# Shaping a nanobody against a bacterial ester cyclase

An arginine on a helix marks one edge of this site on a bacterial ester cyclase. The same helix presents leucine, alanine and valine side chains, and beside it runs a strand carrying several polar and charged residues.

Target sequence: MTHEENPKQTALNWAVAYNRHDPDEAAALYSDLVTNVQLPWANAVHGREAMRSTFVKVFEAFPDIKVEVENVFGEGPWVTVEWRFKGTMAGEFAGHPPNNSRFEMRGCEVFQVTGGKIVAQRGYWDKATMFAQLSINGDC

Starting nanobody (VHH): QVQLVESGGGLVQPRGSLRLSCAASGFTSSIVLVSWYRQAPGKEREMVSTIFIKSGNTNYSDSVKGRFTISRDNAKNTVYLHMNSLKPEDTAVYYCNAYLGTDMPWGQGTQVTVSS

Co-folded model of the target and the binder:
């Protein structure tokens, strides 16, 4: 059996790596030339090594982070995952010290997959909702 | 852990029908969704259909929509692929795959051959 995967398989492998909290496994899914745009953030992340560092920071901030896949669908190289993320802020996040607050929120991730690697990623989720749940940026 | 066993493959004439089964065992409560994939000789493996175990929501590739139906029997921990109006182009090894959140186990595959 070959290890070639279609785009939906790659997106599901992304969720597996996330839930295993394995930054190396997660980074291996990416092309060297990837661009990841998370709409709440001002700056994109470029390249596999920068993606690995991003995963490390996420897992340090939220050591119990979990992604639940609610839907997966796509066409050609494009795939969308509708997700639910949850976690406890047990480390520094977005310039704020840990406060042990929890978040749980829905969003979606769009991937472009070529040759079994993620070459583009876009995250669409509500920053204000997450920050309110985490009591950062003046909330509560 | 979860183990998956496919069955129901075989030789069938064009426009015929088959029902594939994917029987799950082990910690089956962890299964979020099950997908059928197929791989024809010389081609890349492709997703055929997906079912979310709890909601029952389904998805199909364009190549099988209207001809194949995925279904589940949660009491038996089994997912079915009902294949109708079979064509020679449907000839492939069919695999089931489960997404558990932290792992994605595969079955061993079952051969479907549609004679010309």
């Amino acid at each position: 059996m070959t290890h070639e995967e279609n785009p939906k398989q790659t997106a599901l492998n992304w969720a597996v790596a996330y839930n295993r909290h394995d930054p190396d496994e997660a980074a291996a899914l990416y092309s060297d030339l990837v661009t990841n745009v998370q709409l709440p953030w001002a700056n994109a992340v470029h390249g596999r090594e920068a993606m690995r560092s991003t995963f490390v920071k996420v897992f340090e901030a939220f050591p119990d982070i979990k992604v639940e896949v609610e839907n997966v669908f796509g066409e050609g190289p494009w795939v969308t995952v509708e997700w639910r993320f949850k976690g406890t802020m047990a480390g520094e996040f977005a310039g704020h010290p840990p406060n042990n607050s929890r978040f749980e929120m829905r969003g979606c991730e769009v991937f472009q997959v070529t040759g079994g690697k993620i070459v583009a990623q876009r995250g669409y989720w509500d920053k204000a909702t997450m920050f309110a749940q985490l009591s950062i940026n003046g909330d509560c | 852990q979860v183990q998956l066993v496919e069955s129901g493959g075989g030789l069938v004439q064009p426009r015929g029908s088959l029902r594939l089964s994917c029987a799950a065992s082990g910690f089956t409560s962890s299964i979020v969704l099950v997908s059928w994939y197929r791989q024809a000789p010389g081609k890349e493996r492709e997703m055929v259909s997906t079912i979310f175990i709890k909601s029952g929501n389904t998805n199909y590739s364009d190549s099988v929509k209207g001809r194949f139906t995925i279904s589940r029997d949660n009491a038996k921990n089994t997912v079915y692929l009902h294949m109708n109006s079979l064509k020679p182009e449907d000839t492939a090894v069919y695999y089931c795959n489960a997404y558990l959140g932290t792992d994605m186990p595969w079955g061993q595959g079952t051969q479907v051959t549609v004679s010309s």

All structures and binding effects described here are computed predictions, not laboratory measurements. Numbering runs sequentially along each chain and follows no antibody scheme.

At the start, the binder's CDR3 loop lies along the target helix, its CDR2 meets the strand, and its framework Tyr37 hydrogen-bonds to target Gln9. Each variant is built on and compared with the template, the best design so far.

## Leu33Ile + Gly101Tyr

Leu33Ile + Gly101Tyr: keep or toss? Toss; predicted binding worsens.

In the template, CDR1 Leu33 rests against target Leu12, and the backbone of CDR3 Gly101 hydrogen-bonds to target Asn19. The variant cannot be placed reliably, so its contacts are unknown. Either isoleucine's different branching or tyrosine's bulk could disturb the fit.

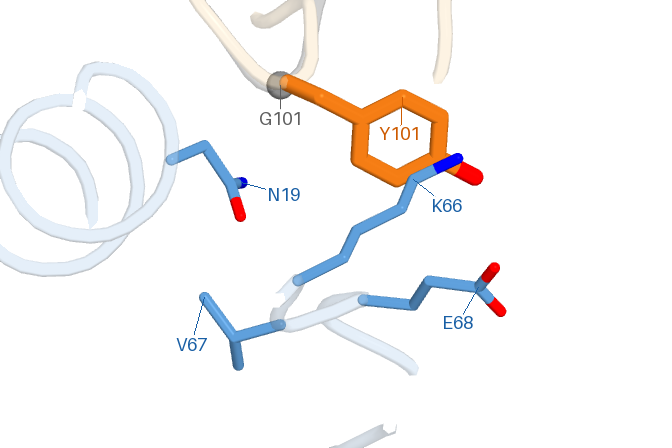
Gly101Tyr, with the old residue gray, the new one orange, and target Asn19, Lys66, Val67 and Glu68 blue. Throughout, dashed lines are the polar contacts of just the one model drawn; the discussion ignores those that don't recur across predictions.

## Gly101Tyr + Asp103Asn

Would Gly101Tyr + Asp103Asn make binding worse or better? Worse, by prediction.

Binder Asp103 forms a salt bridge with target Arg20. Asparagine is similar in size but uncharged, so it cannot preserve that pairing. No dependable complex emerges, and the tyrosine may share the blame.

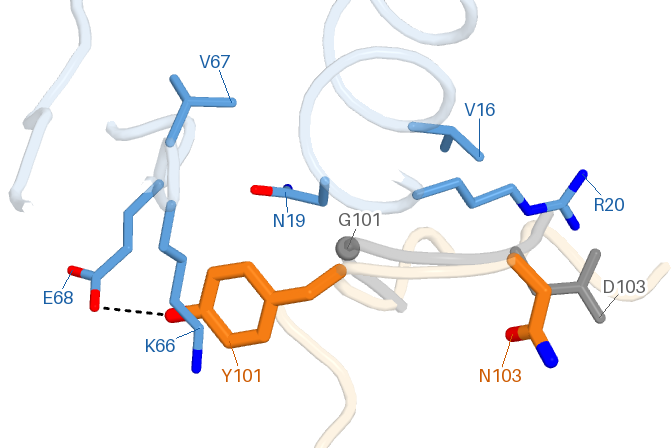
Gly101Tyr + Asp103Asn near target Asn19, Arg20, Lys66 and Glu68.

## Gly101Lys + Asp103Ser

Does Gly101Lys + Asp103Ser damage binding? It does; modelled binding suffers.

Serine removes the charge facing target Arg20, while lysine adds a positive charge where the binder meets target Asn19. The loop plausibly becomes a poorer match for the arginine, though the variant's position is too uncertain to tell.

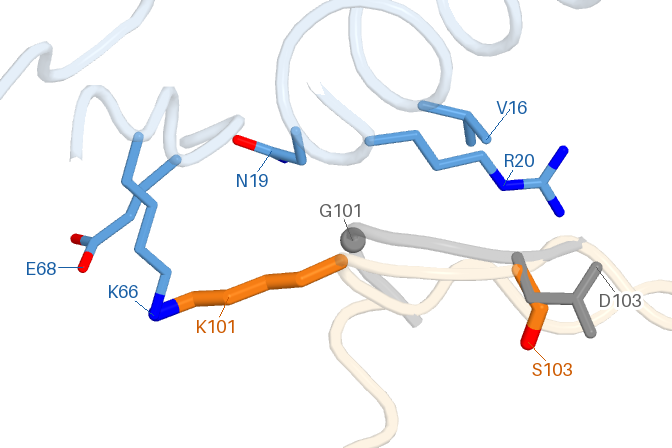
Gly101Lys + Asp103Ser laid onto the template's pose, near target Asn19, Arg20 and Lys66.

## Ser55Arg + Gly101His + Met104Leu

How does Ser55Arg + Gly101His + Met104Leu affect recognition of the target? Predicted recognition improves, and this variant becomes the template.

Binder His101 keeps the backbone hydrogen bond to target Asn19 and also lies against target Lys66 and Glu68, linking helix and strand as glycine does not. Binder Leu104 contacts target Gln9 and Leu12, whereas methionine covers Leu12, Asn13 and Val16. At CDR2 position 55, neither serine nor arginine holds a steady contact. The histidine's added reach is a reasonable explanation, but no replacement is tested alone.

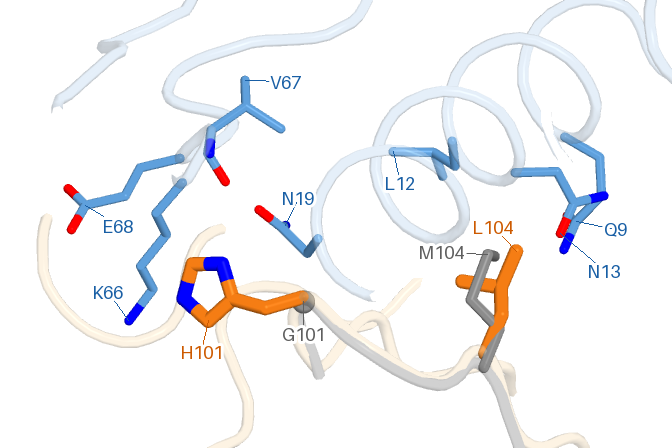
Gly101His + Met104Leu with target Gln9, Leu12, Asn19, Lys66 and Glu68.

## Asn59Asp + Tyr99Leu + Leu104Lys

After Asn59Asp + Tyr99Leu + Leu104Lys, does the binder attach better? No, it is predicted to attach less well.

Binder Tyr99 covers the target's hydrophobic patch of Leu12, Ala15, Val16 and Val69, while binder Asn59 only grazes target Asn71 and Val72. The variant has no trustworthy placement. Leucine may underfill the patch, and lysine would bring a charge beside nonpolar target Leu12.

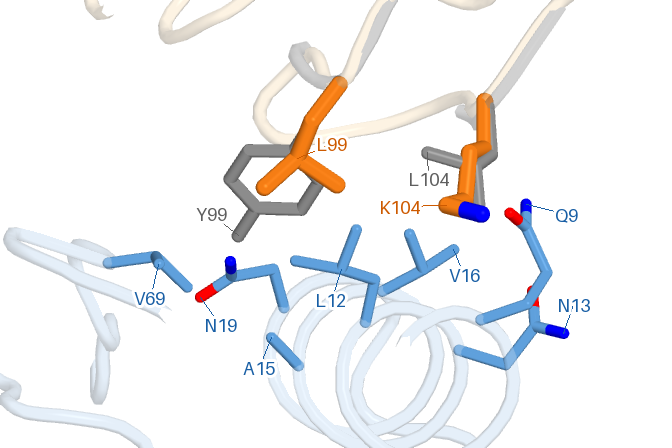
Tyr99Leu + Leu104Lys laid onto the template's pose, near target Leu12, Ala15, Val16 and Val69.

## Asn57Asp + Asn97His + Leu104Ile

What's the likely effect of Asn57Asp + Asn97His + Leu104Ile? A large loss in predicted binding.

In the template, binder Asn57 brushes target Asn71, and binder Asn97 brushes target Gln9, which binder Leu104 also contacts. Aspartate adds charge near an acidic strand, and histidine could crowd the glutamine. Without a reliable complex, the cause stays open.

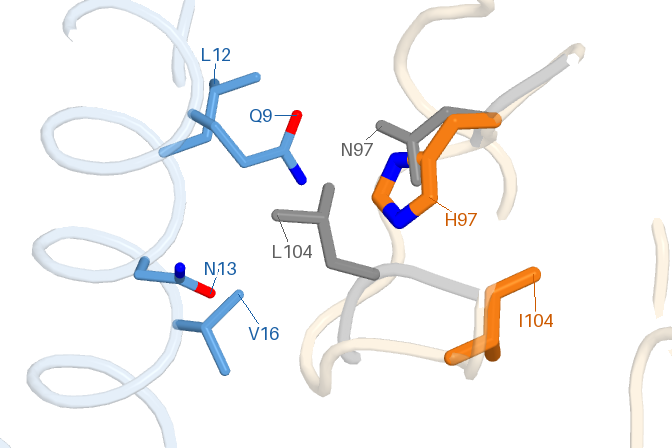
Asn97His + Leu104Ile overlaid on the template's pose, beside target Gln9, Leu12, Asn13 and Val16.

## Thr102Val + Asp103Asn

Thr102Val + Asp103Asn: keep or toss? Toss; computed binding worsens sharply.

Both template residues engage target Arg20: Asp103 through its charge, and Thr102 through its backbone while leaning on target Asn19. The replacements roughly preserve shape, yet the variant finds no convincing position. This suggests that the charge, the hydroxyl or both matter at this polar edge.

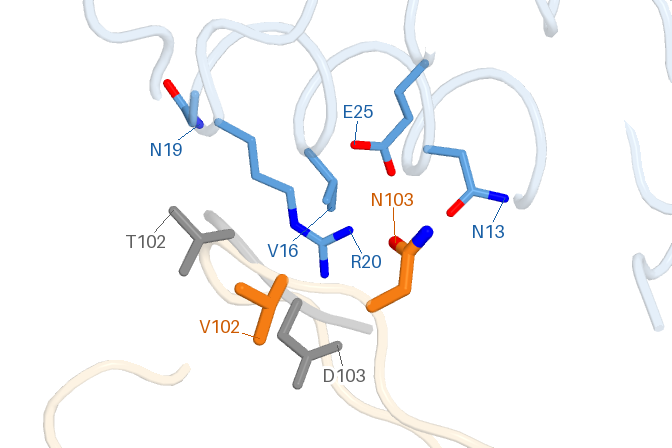
Thr102Val + Asp103Asn overlaid on the template's pose, near target Val16, Asn19 and Arg20.

## Phe52Trp + Tyr99Trp + Asp103Thr

Would Phe52Trp + Tyr99Trp + Asp103Thr make binding worse or better? Far worse, by prediction.

Binder Phe52 lies along target Val69, Glu70 and Asn71, and binder Tyr99 occupies the adjoining patch. Tryptophan may be too large for either place, but the salt bridge to target Arg20 is also sacrificed. The modelled complex is too uncertain to separate these effects.

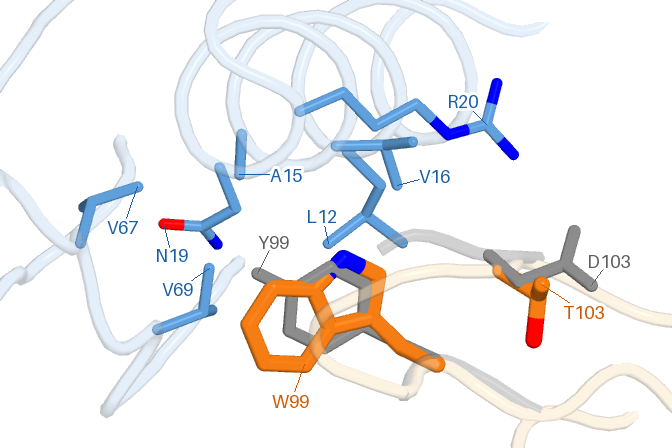
Tyr99Trp + Asp103Thr laid onto the template's pose, with target Leu12, Val16, Arg20 and Val69.

## Val32Leu + Asn59Ile + Asn97His

Does Val32Leu + Asn59Ile + Asn97His damage binding? It does; predicted binding suffers greatly.

The original residues only skim the target: binder Val32 at Val69, binder Asn59 at Asn71 and Val72, and binder Asn97 at Gln9. Such light contacts do not explain the loss, and the variant cannot be placed with confidence. Asn97His recurs in a steep decline, which makes it a suspect.

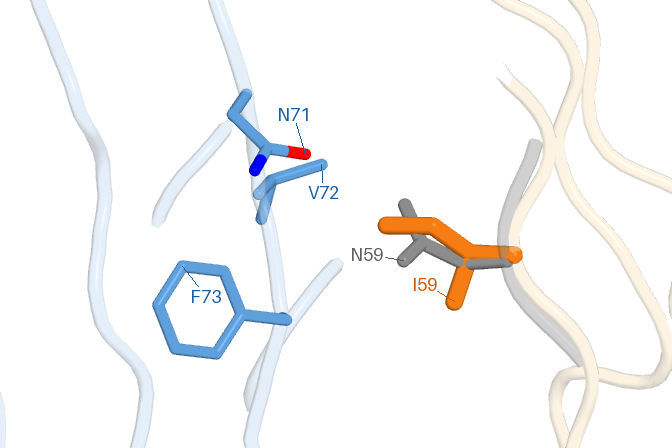
Asn59Ile overlaid on the template's pose, beside target Asn71, Val72 and Phe73.

## Asn57Leu + Leu104Ile

How does Asn57Leu + Leu104Ile affect recognition? Predicted recognition looks essentially the same, so the template stays.

Binder Leu57 makes fuller contact with target Asn71 than asparagine does. Binder Ile104 keeps target Leu12 and trades Gln9 for Val16, while binder Asn97 gains a hydrogen bond to target Gln9. Isoleucine thus seems tolerable at 104, pointing to Asn57Asp or Asn97His in the earlier loss.

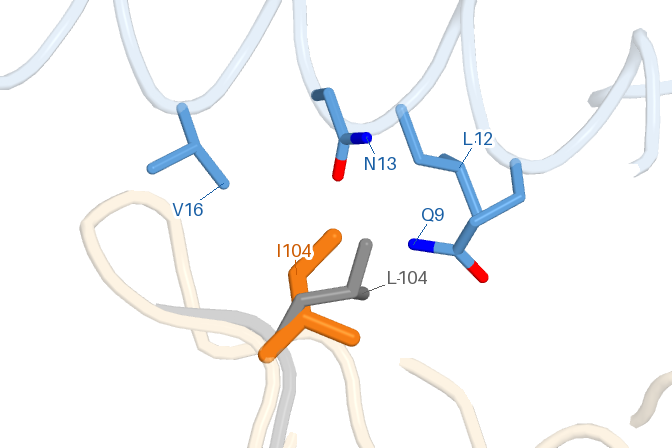
Leu104Ile with target Gln9, Leu12, Asn13 and Val16.

## Leu33Phe + Phe52Met

After Leu33Phe + Phe52Met, does the binder attach better? No, it is expected to attach far less well.

Phenylalanine adds bulk where binder Leu33 meets target Leu12, and flexible methionine replaces the flat ring lying on the target strand. Crowding or a looser fit could be responsible, but the new contacts cannot be established.

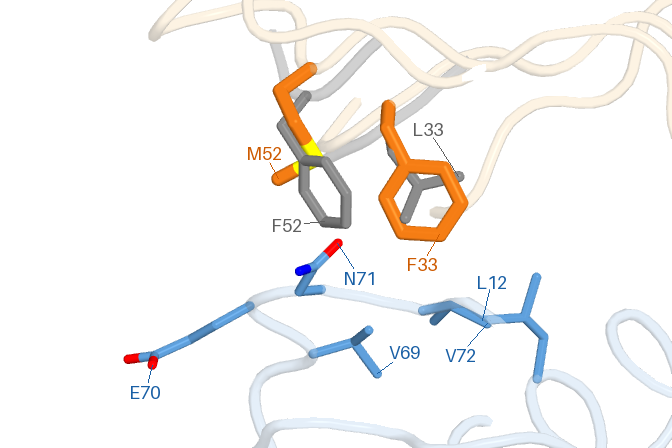
Leu33Phe + Phe52Met near target Leu12, Val69, Glu70 and Asn71.

## His101Gln + Thr102Gln

What's the likely effect of His101Gln + Thr102Gln? A loss in predicted binding.

The backbone hydrogen bonds to target Asn19 and Arg20 survive, and binder Gln102 even adds one to the backbone of target Asn19. Binder Gln101, however, lacks histidine's contact with target Lys66 and Glu68. That contact may be worth more than the extra bond.

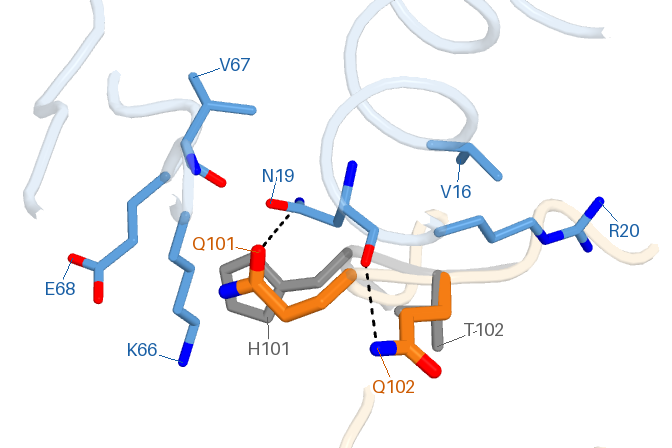
His101Gln + Thr102Gln with target Asn19, Arg20, Lys66 and Glu68.

## Phe52Tyr + Asn59Val

Phe52Tyr + Asn59Val: keep or toss? Keep; predicted binding improves greatly, making this the new template.

Binder Tyr52 stays against target Asn71, gives up ring contact with Val69 and Glu70, and hydrogen-bonds to the backbone of target Val72. Binder Val59 just brushes target Lys8 instead of Asn71 and Val72. Binder Arg55, previously unengaged, now hydrogen-bonds to target Asn71 and the backbone of Glu70. Tyrosine's hydroxyl and arginine's guanidinium suit a strand's exposed backbone groups, which probably explains the gain, though the two replacements share the credit.

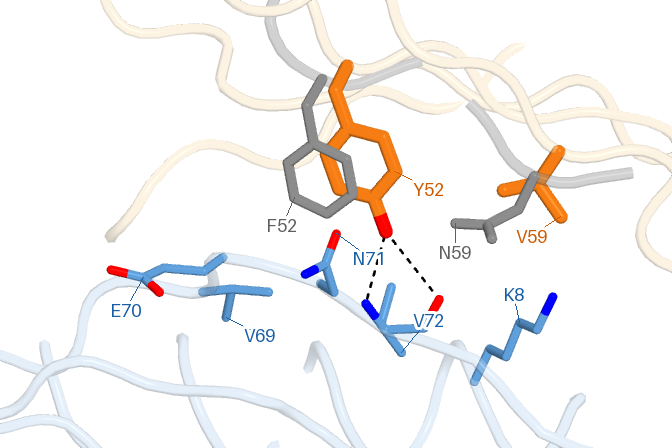
Phe52Tyr + Asn59Val with target Lys8, Glu70, Asn71 and Val72.

## Arg55Tyr + Tyr99Asp

Would Arg55Tyr + Tyr99Asp make binding worse or better? Much worse, as modelled.

The binder loses the arginine bonded to target Glu70 and Asn71, and a small acid replaces the ring on the hydrophobic patch. Burying a charge there would probably be costly. No credible arrangement of the complex is found.

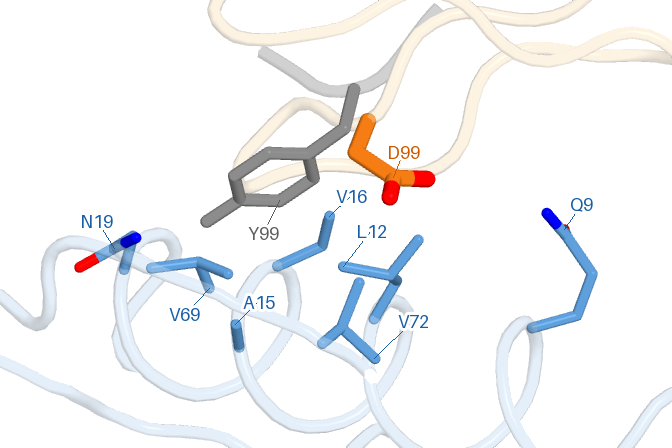
Tyr99Asp laid onto the template's pose, among target Leu12, Ala15, Val16 and Val69.

## Arg55Gly + Tyr99Glu

Does Arg55Gly + Tyr99Glu damage binding? It does; computed binding suffers severely.

Glycine has no side chain to reach the target strand, and glutamate, though longer than aspartate, still offers a charge to a nonpolar surface. The placement is again unreliable, and either replacement could contribute.

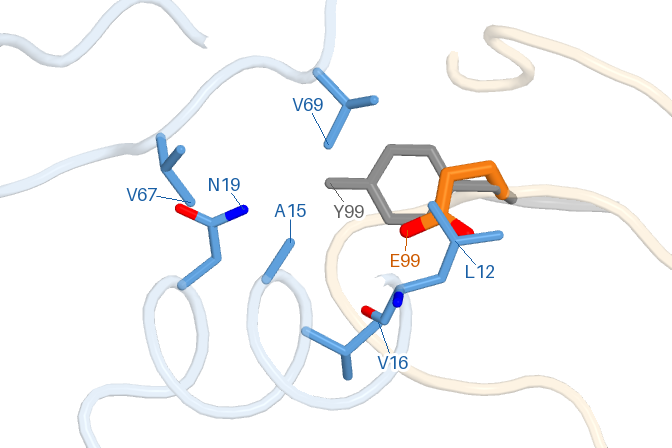
Tyr99Glu overlaid on the template's pose, among target Leu12, Ala15, Val16 and Val69.

## Tyr52Phe + Arg55Asn + Thr102Ile

How does Tyr52Phe + Arg55Asn + Thr102Ile affect recognition? Predicted recognition suffers badly.

Binder Phe52 still touches target Asn71 but lacks the hydroxyl to bond with Val72, and the shorter binder Asn55 holds no lasting contact. Binder Ile102 retains threonine's contacts with target Asn19 and Arg20, so the missing CDR2 hydrogen bonds are the likelier cause.

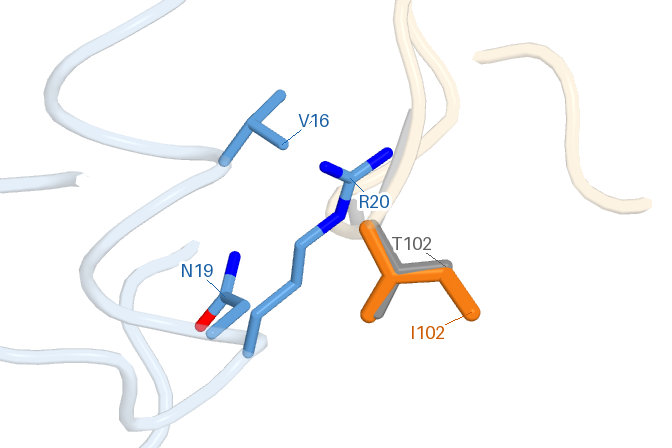
Thr102Ile beside target Val16, Asn19 and Arg20.

## Phe52Tyr + Ser55Arg + Asn59Val + Gly101His + Met104Leu

The best design carries these five replacements. It is predicted to bind far better than the starting nanobody, with moderate confidence in the modelled interface.

Final sequence: QVQLVESGGGLVQPRGSLRLSCAASGFTSSIVLVSWYRQAPGKEREMVSTIYIKRGNTVYSDSVKGRFTISRDNAKNTVYLHMNSLKPEDTAVYYCNAYLHTDLPWGQGTQVTVSS

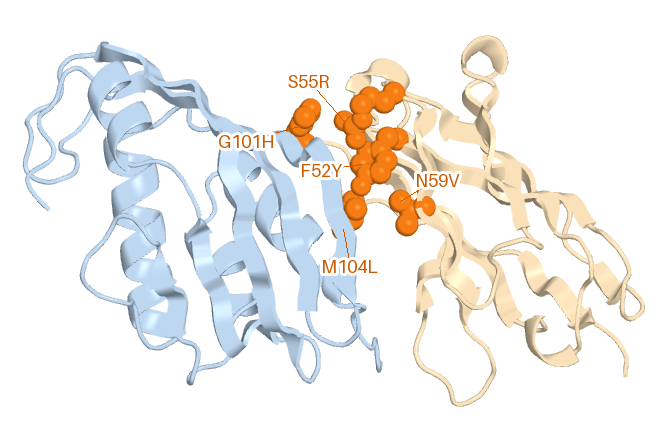
The whole final complex, with the target pale blue, the binder pale orange, and side chains that differ from the start as orange spheres.

## What this target wants

Because the replacements all come in groups, preferences at single positions are inferences.

Along the helix, the predictions favor binder Tyr99 over the hydrophobic patch, with leucine or isoleucine at 104 against target Leu12. At the polar edge, they favor binder Asp103 paired with target Arg20, Thr102 beside it, and His101 reaching target Lys66 and Glu68. Binder Tyr37 and Asn97 supply hydrogen bonds to target Gln9.

Along the strand, they favor side chains that hydrogen-bond to the target backbone: binder Tyr52 to Val72 and binder Arg55 to Glu70, here accompanied by valine at binder position 59.

They disfavor variants that remove the binder's negative charge at 103, replace Tyr99 with an acid, leucine or tryptophan, or strip the hydrogen-bonding groups from 52 and 55. Histidine at 97, tyrosine or lysine at 101, lysine at 104 and replacements of binder Leu33 likewise appear only in variants predicted to bind less well.